Designing a minibinder against Leptonema ribonuclease H

The target is ribonuclease H from Leptonema.

Target sequence: MEFYLFCDGASRGNPGPAACAAIIYKNSPDSDALLRLGKVLGTATNNVAEYQGLILGLEGLLDHLAKDGVAPASVSLHIRMDSELIIRQLTGQYKVKHEAMKPLFARAKGMLSQFAAVRPEHVRREFNKEADQLANRHLDGLA

Starting binder: MTFIVQQNEVDPGTWDVYDQDGNDYAVAPDRATAKAIARALAARYPDYYLDERDESGDNVTLHILRPR

All structures and binding effects here are model predictions, not experimental measurements.

The first candidate is D58E, and predicted binding is about the same. The binder's loop aspartate rests against target N46, close to the negative charge of target E50. The longer glutamate trades the N46 contact for a salt bridge to target R125 but stays near E50, so gain and loss may cancel. The starting design remains the parent, the best so far and the basis for further changes.

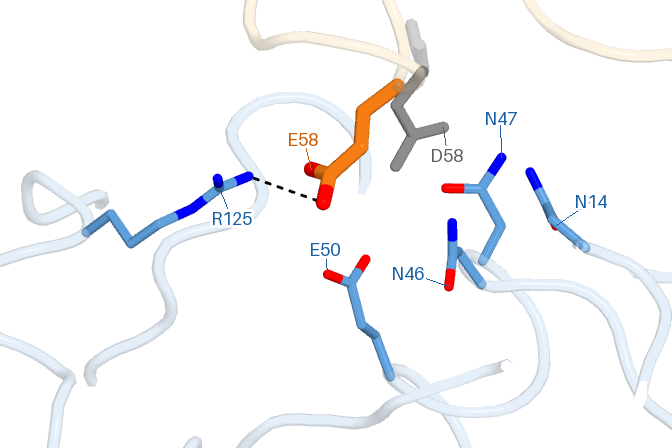
D58E near target N46, E50 and R125, with the old side chain gray, the new one orange and target residues blue. Here and below, any dashes link polar atoms that lie close in one sampled model; a bond that most other predictions lack is treated as absent in the text.

Per the model, Q6E/V10D greatly boosts affinity. Binder position 6 keeps its hydrogen bond to target H98 and adds one to N47. Where V10 had no lasting contact, D10 lies against target H98 and E99 and hydrogen-bonds to the backbone of E99 and A100, which valine's side chain cannot do. Binder E9 also gains a bond to target N47. Neither change can be credited alone, and both enter the parent.

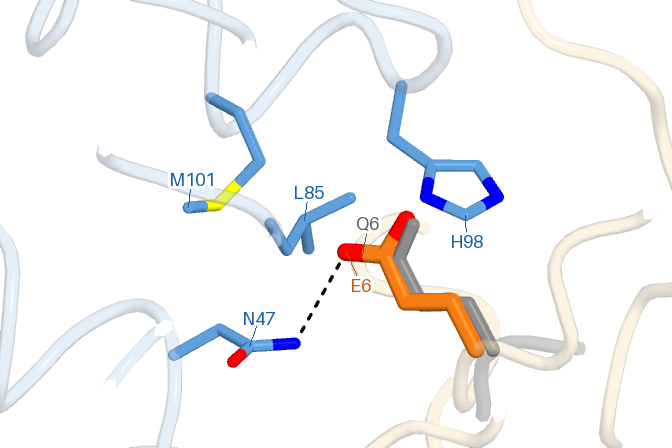
Q6E beside target N47, L85, H98 and M101.

For E9S/G57T, the prediction is far worse. In the parent, E9 hydrogen-bonds to target T45 and N47, and the G57 backbone bonds to target N14. The model cannot place this candidate reliably, so there are no new contacts to interpret.

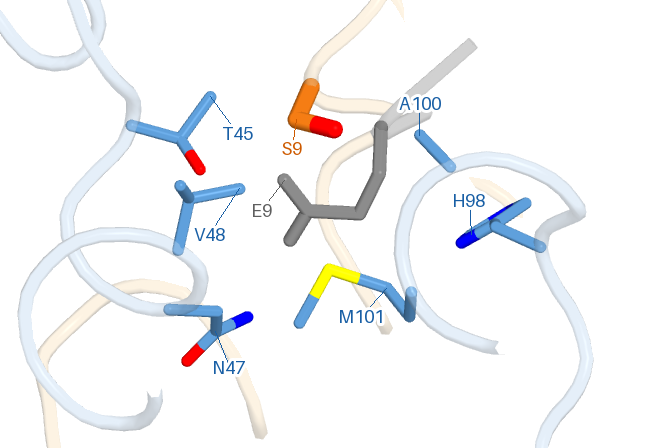
E9S overlaid on the parent's pose, near target T45, N47, H98 and M101.

S56P in the binder strengthens predicted binding. The loop serine has no stable partner, whereas proline sits against target D82 and R125. Its ring probably helps by adding contact surface and stiffening the loop. P56 is carried forward.

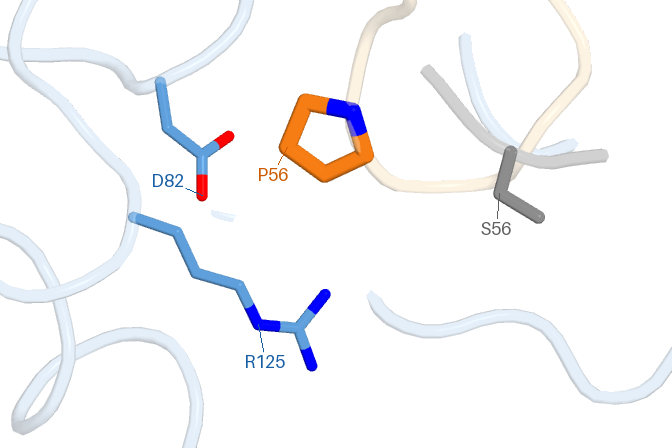
S56P near target D82 and R125, with the old binder overlaid on the new pose.

Y18F is expected to make the design bind worse. Both rings lie against target K97 from the binder's second strand. Only the hydroxyl is removed, which suggests it matters, though the contacts do not show why.

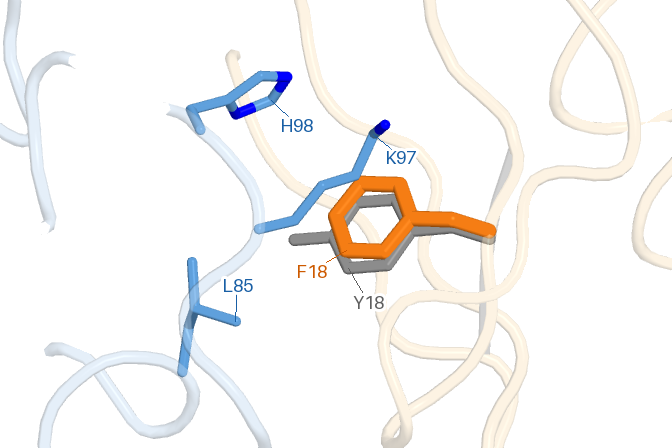
Y18F beside target L85, K97 and H98.

Predicted binding under T2I/D16E is impaired. Binder I2 still touches target Y94 but cannot make threonine's hydrogen bond to it. E16 keeps the bond to target H98 and gains a salt bridge to K97. Meanwhile, binder I4 loses target Y94 and binder E6 loses target H98, so the losses may outweigh the new bridge.

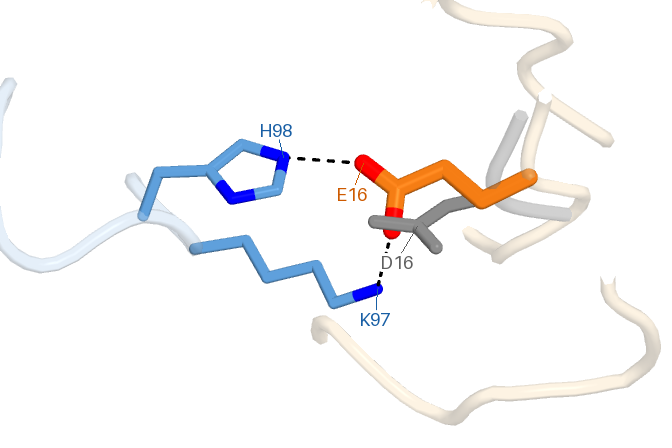
D16E beside target K97 and H98.

According to the model, D10S/V60P sharply lowers affinity. Binder D10 only grazes target H98 through A100 in this parent, and serine holds no contact there. Position 60 moves from target L85 to N46, the whole binder shifts, and its E9 loses the bond to target N47. Proline lacks a backbone NH and may distort the fifth strand, though its effect is not isolated.

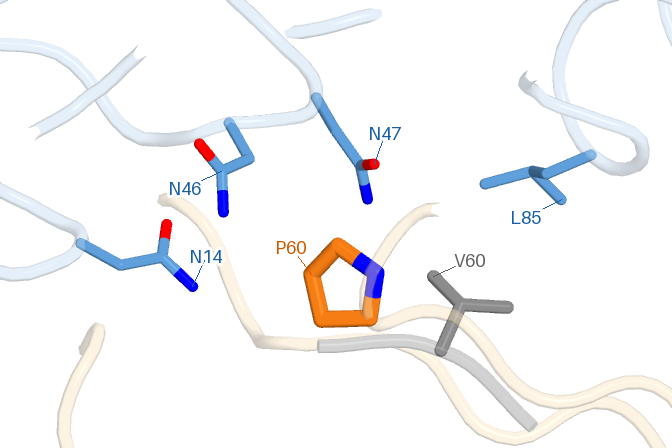
V60P among target N14, N46, N47 and L85.

For E6Q/Y18H, the computed verdict is worse. Binder Q6 keeps the bond to target H98 and touches L85, but gives up the bond to N47. H18 meets target K97 as tyrosine did. Given the Y18F result, losing tyrosine is a plausible cause, but either change could contribute.

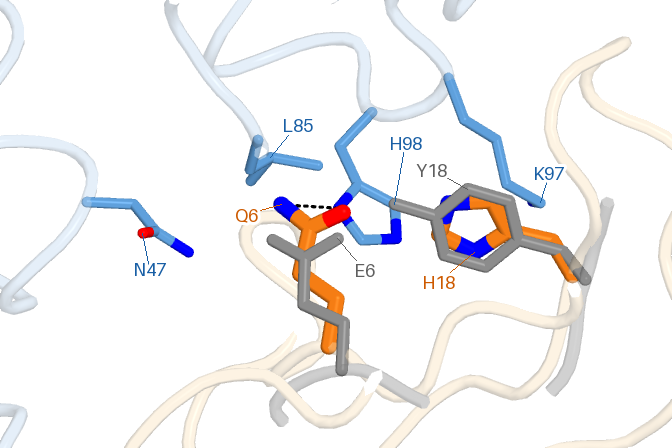
E6Q/Y18H with target N47, L85, K97 and H98.

E6Q/I64F in the binder strengthens modelled binding. Q6 again keeps target H98 and loses N47. On the fifth strand, I64 only brushes the target, while the larger F64 settles against target E84 and R88. An aromatic ring can cover the hydrocarbon stems of these charged side chains, which may explain the gain, although I64F is not tested alone. Both changes join the parent.

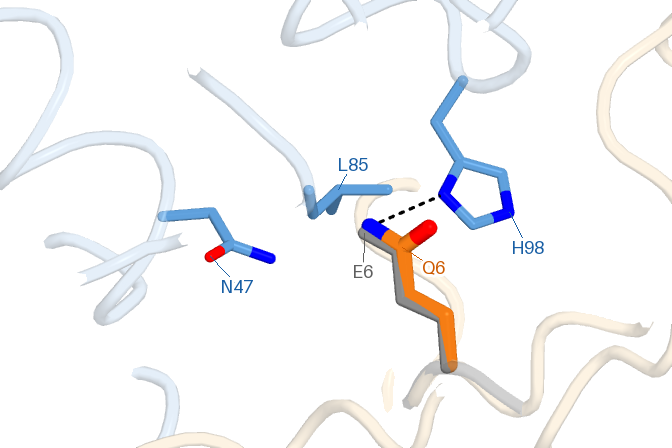
E6Q beside target N47, L85 and H98.

N59Q is predicted to make the design bind worse. Either amide rests on target N14, but binder E55 stops pressing against target E84, and binder P56 loses target R125. The extra length may unsettle that loop.

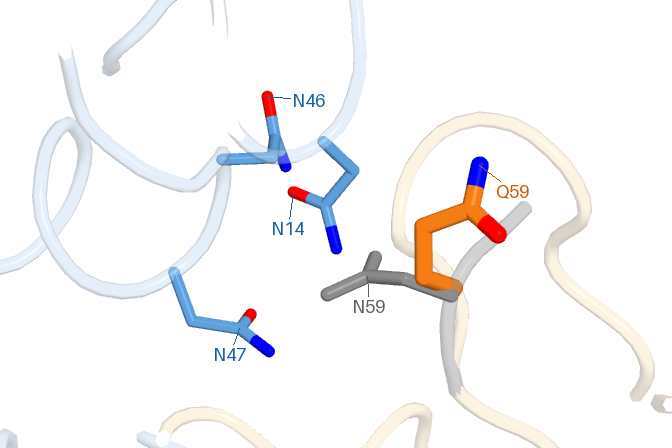
N59Q near target N14, N46 and N47.

Computed binding under N8Q/Q20L is severely impaired. Binder position 8 still skims target H98, and position 20 keeps both its contact with target Y94 and its backbone bond to K95. These sites do not explain the drop. The cause may lie next door to position 8, where binder E9 loses target N47 and H98 and instead meets V48 and A100.

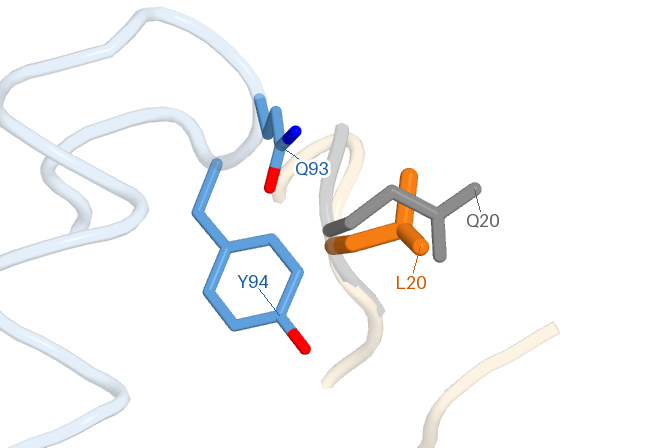
Q20L beside target Q93 and Y94.

Per the model, D10E/D24S probably leaves affinity about the same. Binder E10 reproduces aspartate's contacts with target H98, E99 and A100. S24 gives up a salt bridge to target K97, while binder D16 and Y18 gain packing against target H98. The bridge appears dispensable in this setting, and the parent stays.

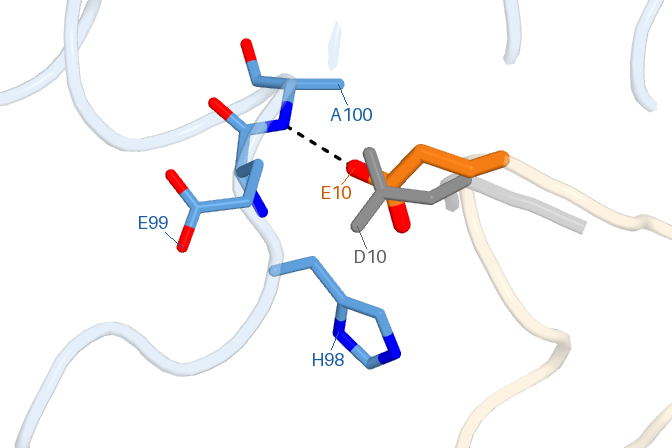
D10E beside target H98, E99 and A100.

For E9S alone, the prediction is far worse. The binder's glutamate hydrogen-bonds to target T45 and N47 and lies against H98 and M101. Serine bonds to H98 but loses the rest, probably because it is too short to span the site. This change could by itself account for the earlier E9S/G57T result.

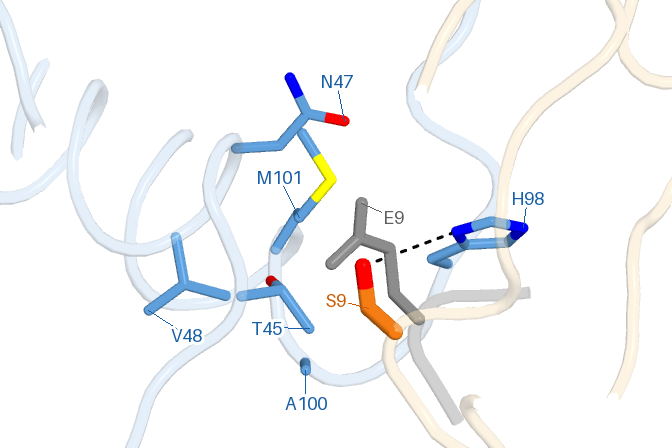
E9S among target T45, N47, H98 and M101.

E9D/Q20E in the binder leaves predicted binding roughly as is. Although shorter, D9 keeps glutamate's partners and adds hydrogen bonding to target H98, suggesting that the carboxylate matters more than its exact reach. Binder E20 meets target Y94 and K95 just as glutamine does. Neither change is carried forward.

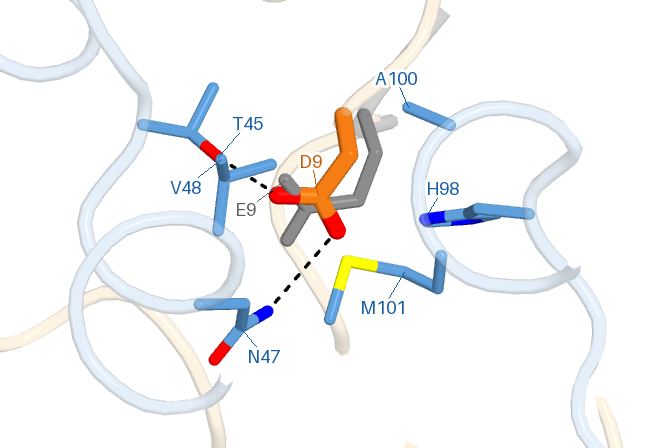
E9D among target T45, N47, H98 and M101.

G22M/V60S is expected to make the design bind worse. Binder M22 lies against target K95 and K97, which glycine hardly reaches. S60 swaps valine's contact with target L85 for a hydrogen bond to N47. Losing that hydrophobic contact may be costly, as with V60P, but so may replacing a flexible loop glycine.

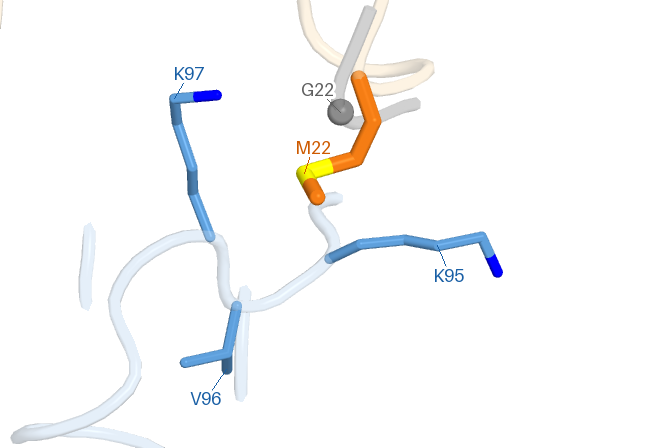
G22M beside target K95, V96 and K97.

Modelled binding under E9W/L62M is greatly impaired. Binder W9 touches target T45 and A100 but makes none of glutamate's hydrogen bonds, and binder Q6 loses its bond to target H98. M62 keeps target Y94 while exchanging E84 for L85. The other position 9 variants point to the missing carboxylate as the likelier cause.

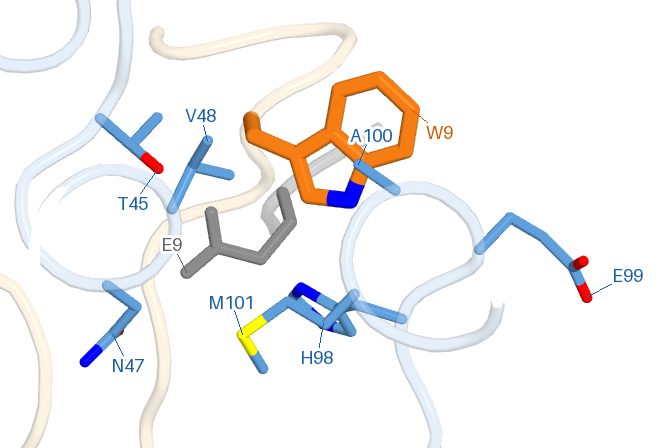
E9W among target T45, N47, H98 and A100.

The model suggests that D21W/P56Q lowers affinity. Despite its bulk, binder W21 only grazes target K95, as aspartate did. Q56 loses proline's contacts with target D82 and R125 and finds no replacement, which fits the earlier gain from S56P.

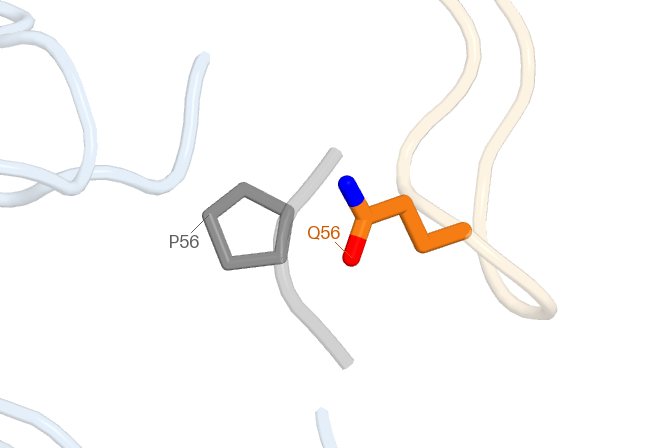
P56Q, with the old binder overlaid on the new pose and no target residue close enough to draw.

For D16S/P56S, the computed verdict is far worse. The parent's D16 hydrogen-bonds to target H98, and its P56 rests on target D82 and R125. No dependable bound structure emerges with the two serines. Undoing the proline probably contributes, but the share due to D16S is unknown.

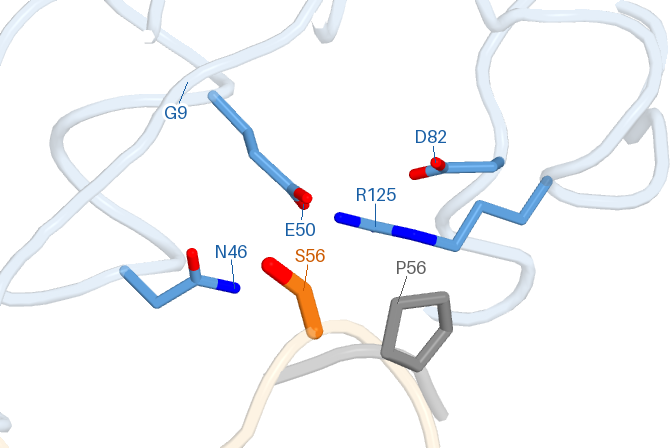
P56S overlaid on the parent's pose, near target N46, E50, D82 and R125.

The best design is the E6Q/I64F candidate, predicted to bind far better than the start and with a confidently modelled interface. Because position 6 returns to glutamine, its net changes are V10D/S56P/I64F.

Final binder: MTFIVQQNEDDPGTWDVYDQDGNDYAVAPDRATAKAIARALAARYPDYYLDERDEPGDNVTLHFLRPR

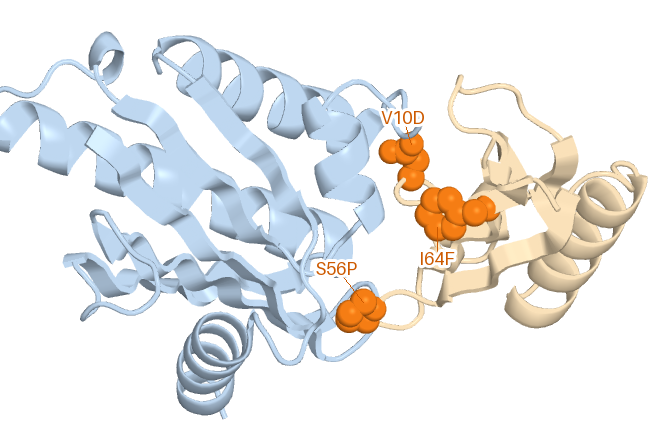
The final complex, with the target pale blue, the binder pale orange and the side chains changed by V10D/S56P/I64F as orange spheres.

The predictions most clearly favor a carboxylate at binder position 9, glutamate or apparently aspartate, bonded to target T45 and N47. Next to it, they favor an acidic residue at 10 facing the backbone of target E99 and A100. Binder Q6 and D16 supply hydrogen bonds to target H98, and tyrosine is preferred over phenylalanine at 18, against target K97.

Elsewhere, the predictions favor nonpolar contact, even with charged target residues. Proline at binder position 56 suits target D82 and R125. On the less direct evidence of paired changes, binder F64 suits target E84 and R88, V60 suits target L85, and T2 suits target Y94.

They argue against serine or tryptophan at binder position 9, replacing P56 and lengthening N59, and more tentatively against altering D16 or putting proline or serine at 60. A new salt bridge or a larger side chain does not reliably improve predicted binding, especially when existing contacts around binder positions 9 and 56 are lost along the way.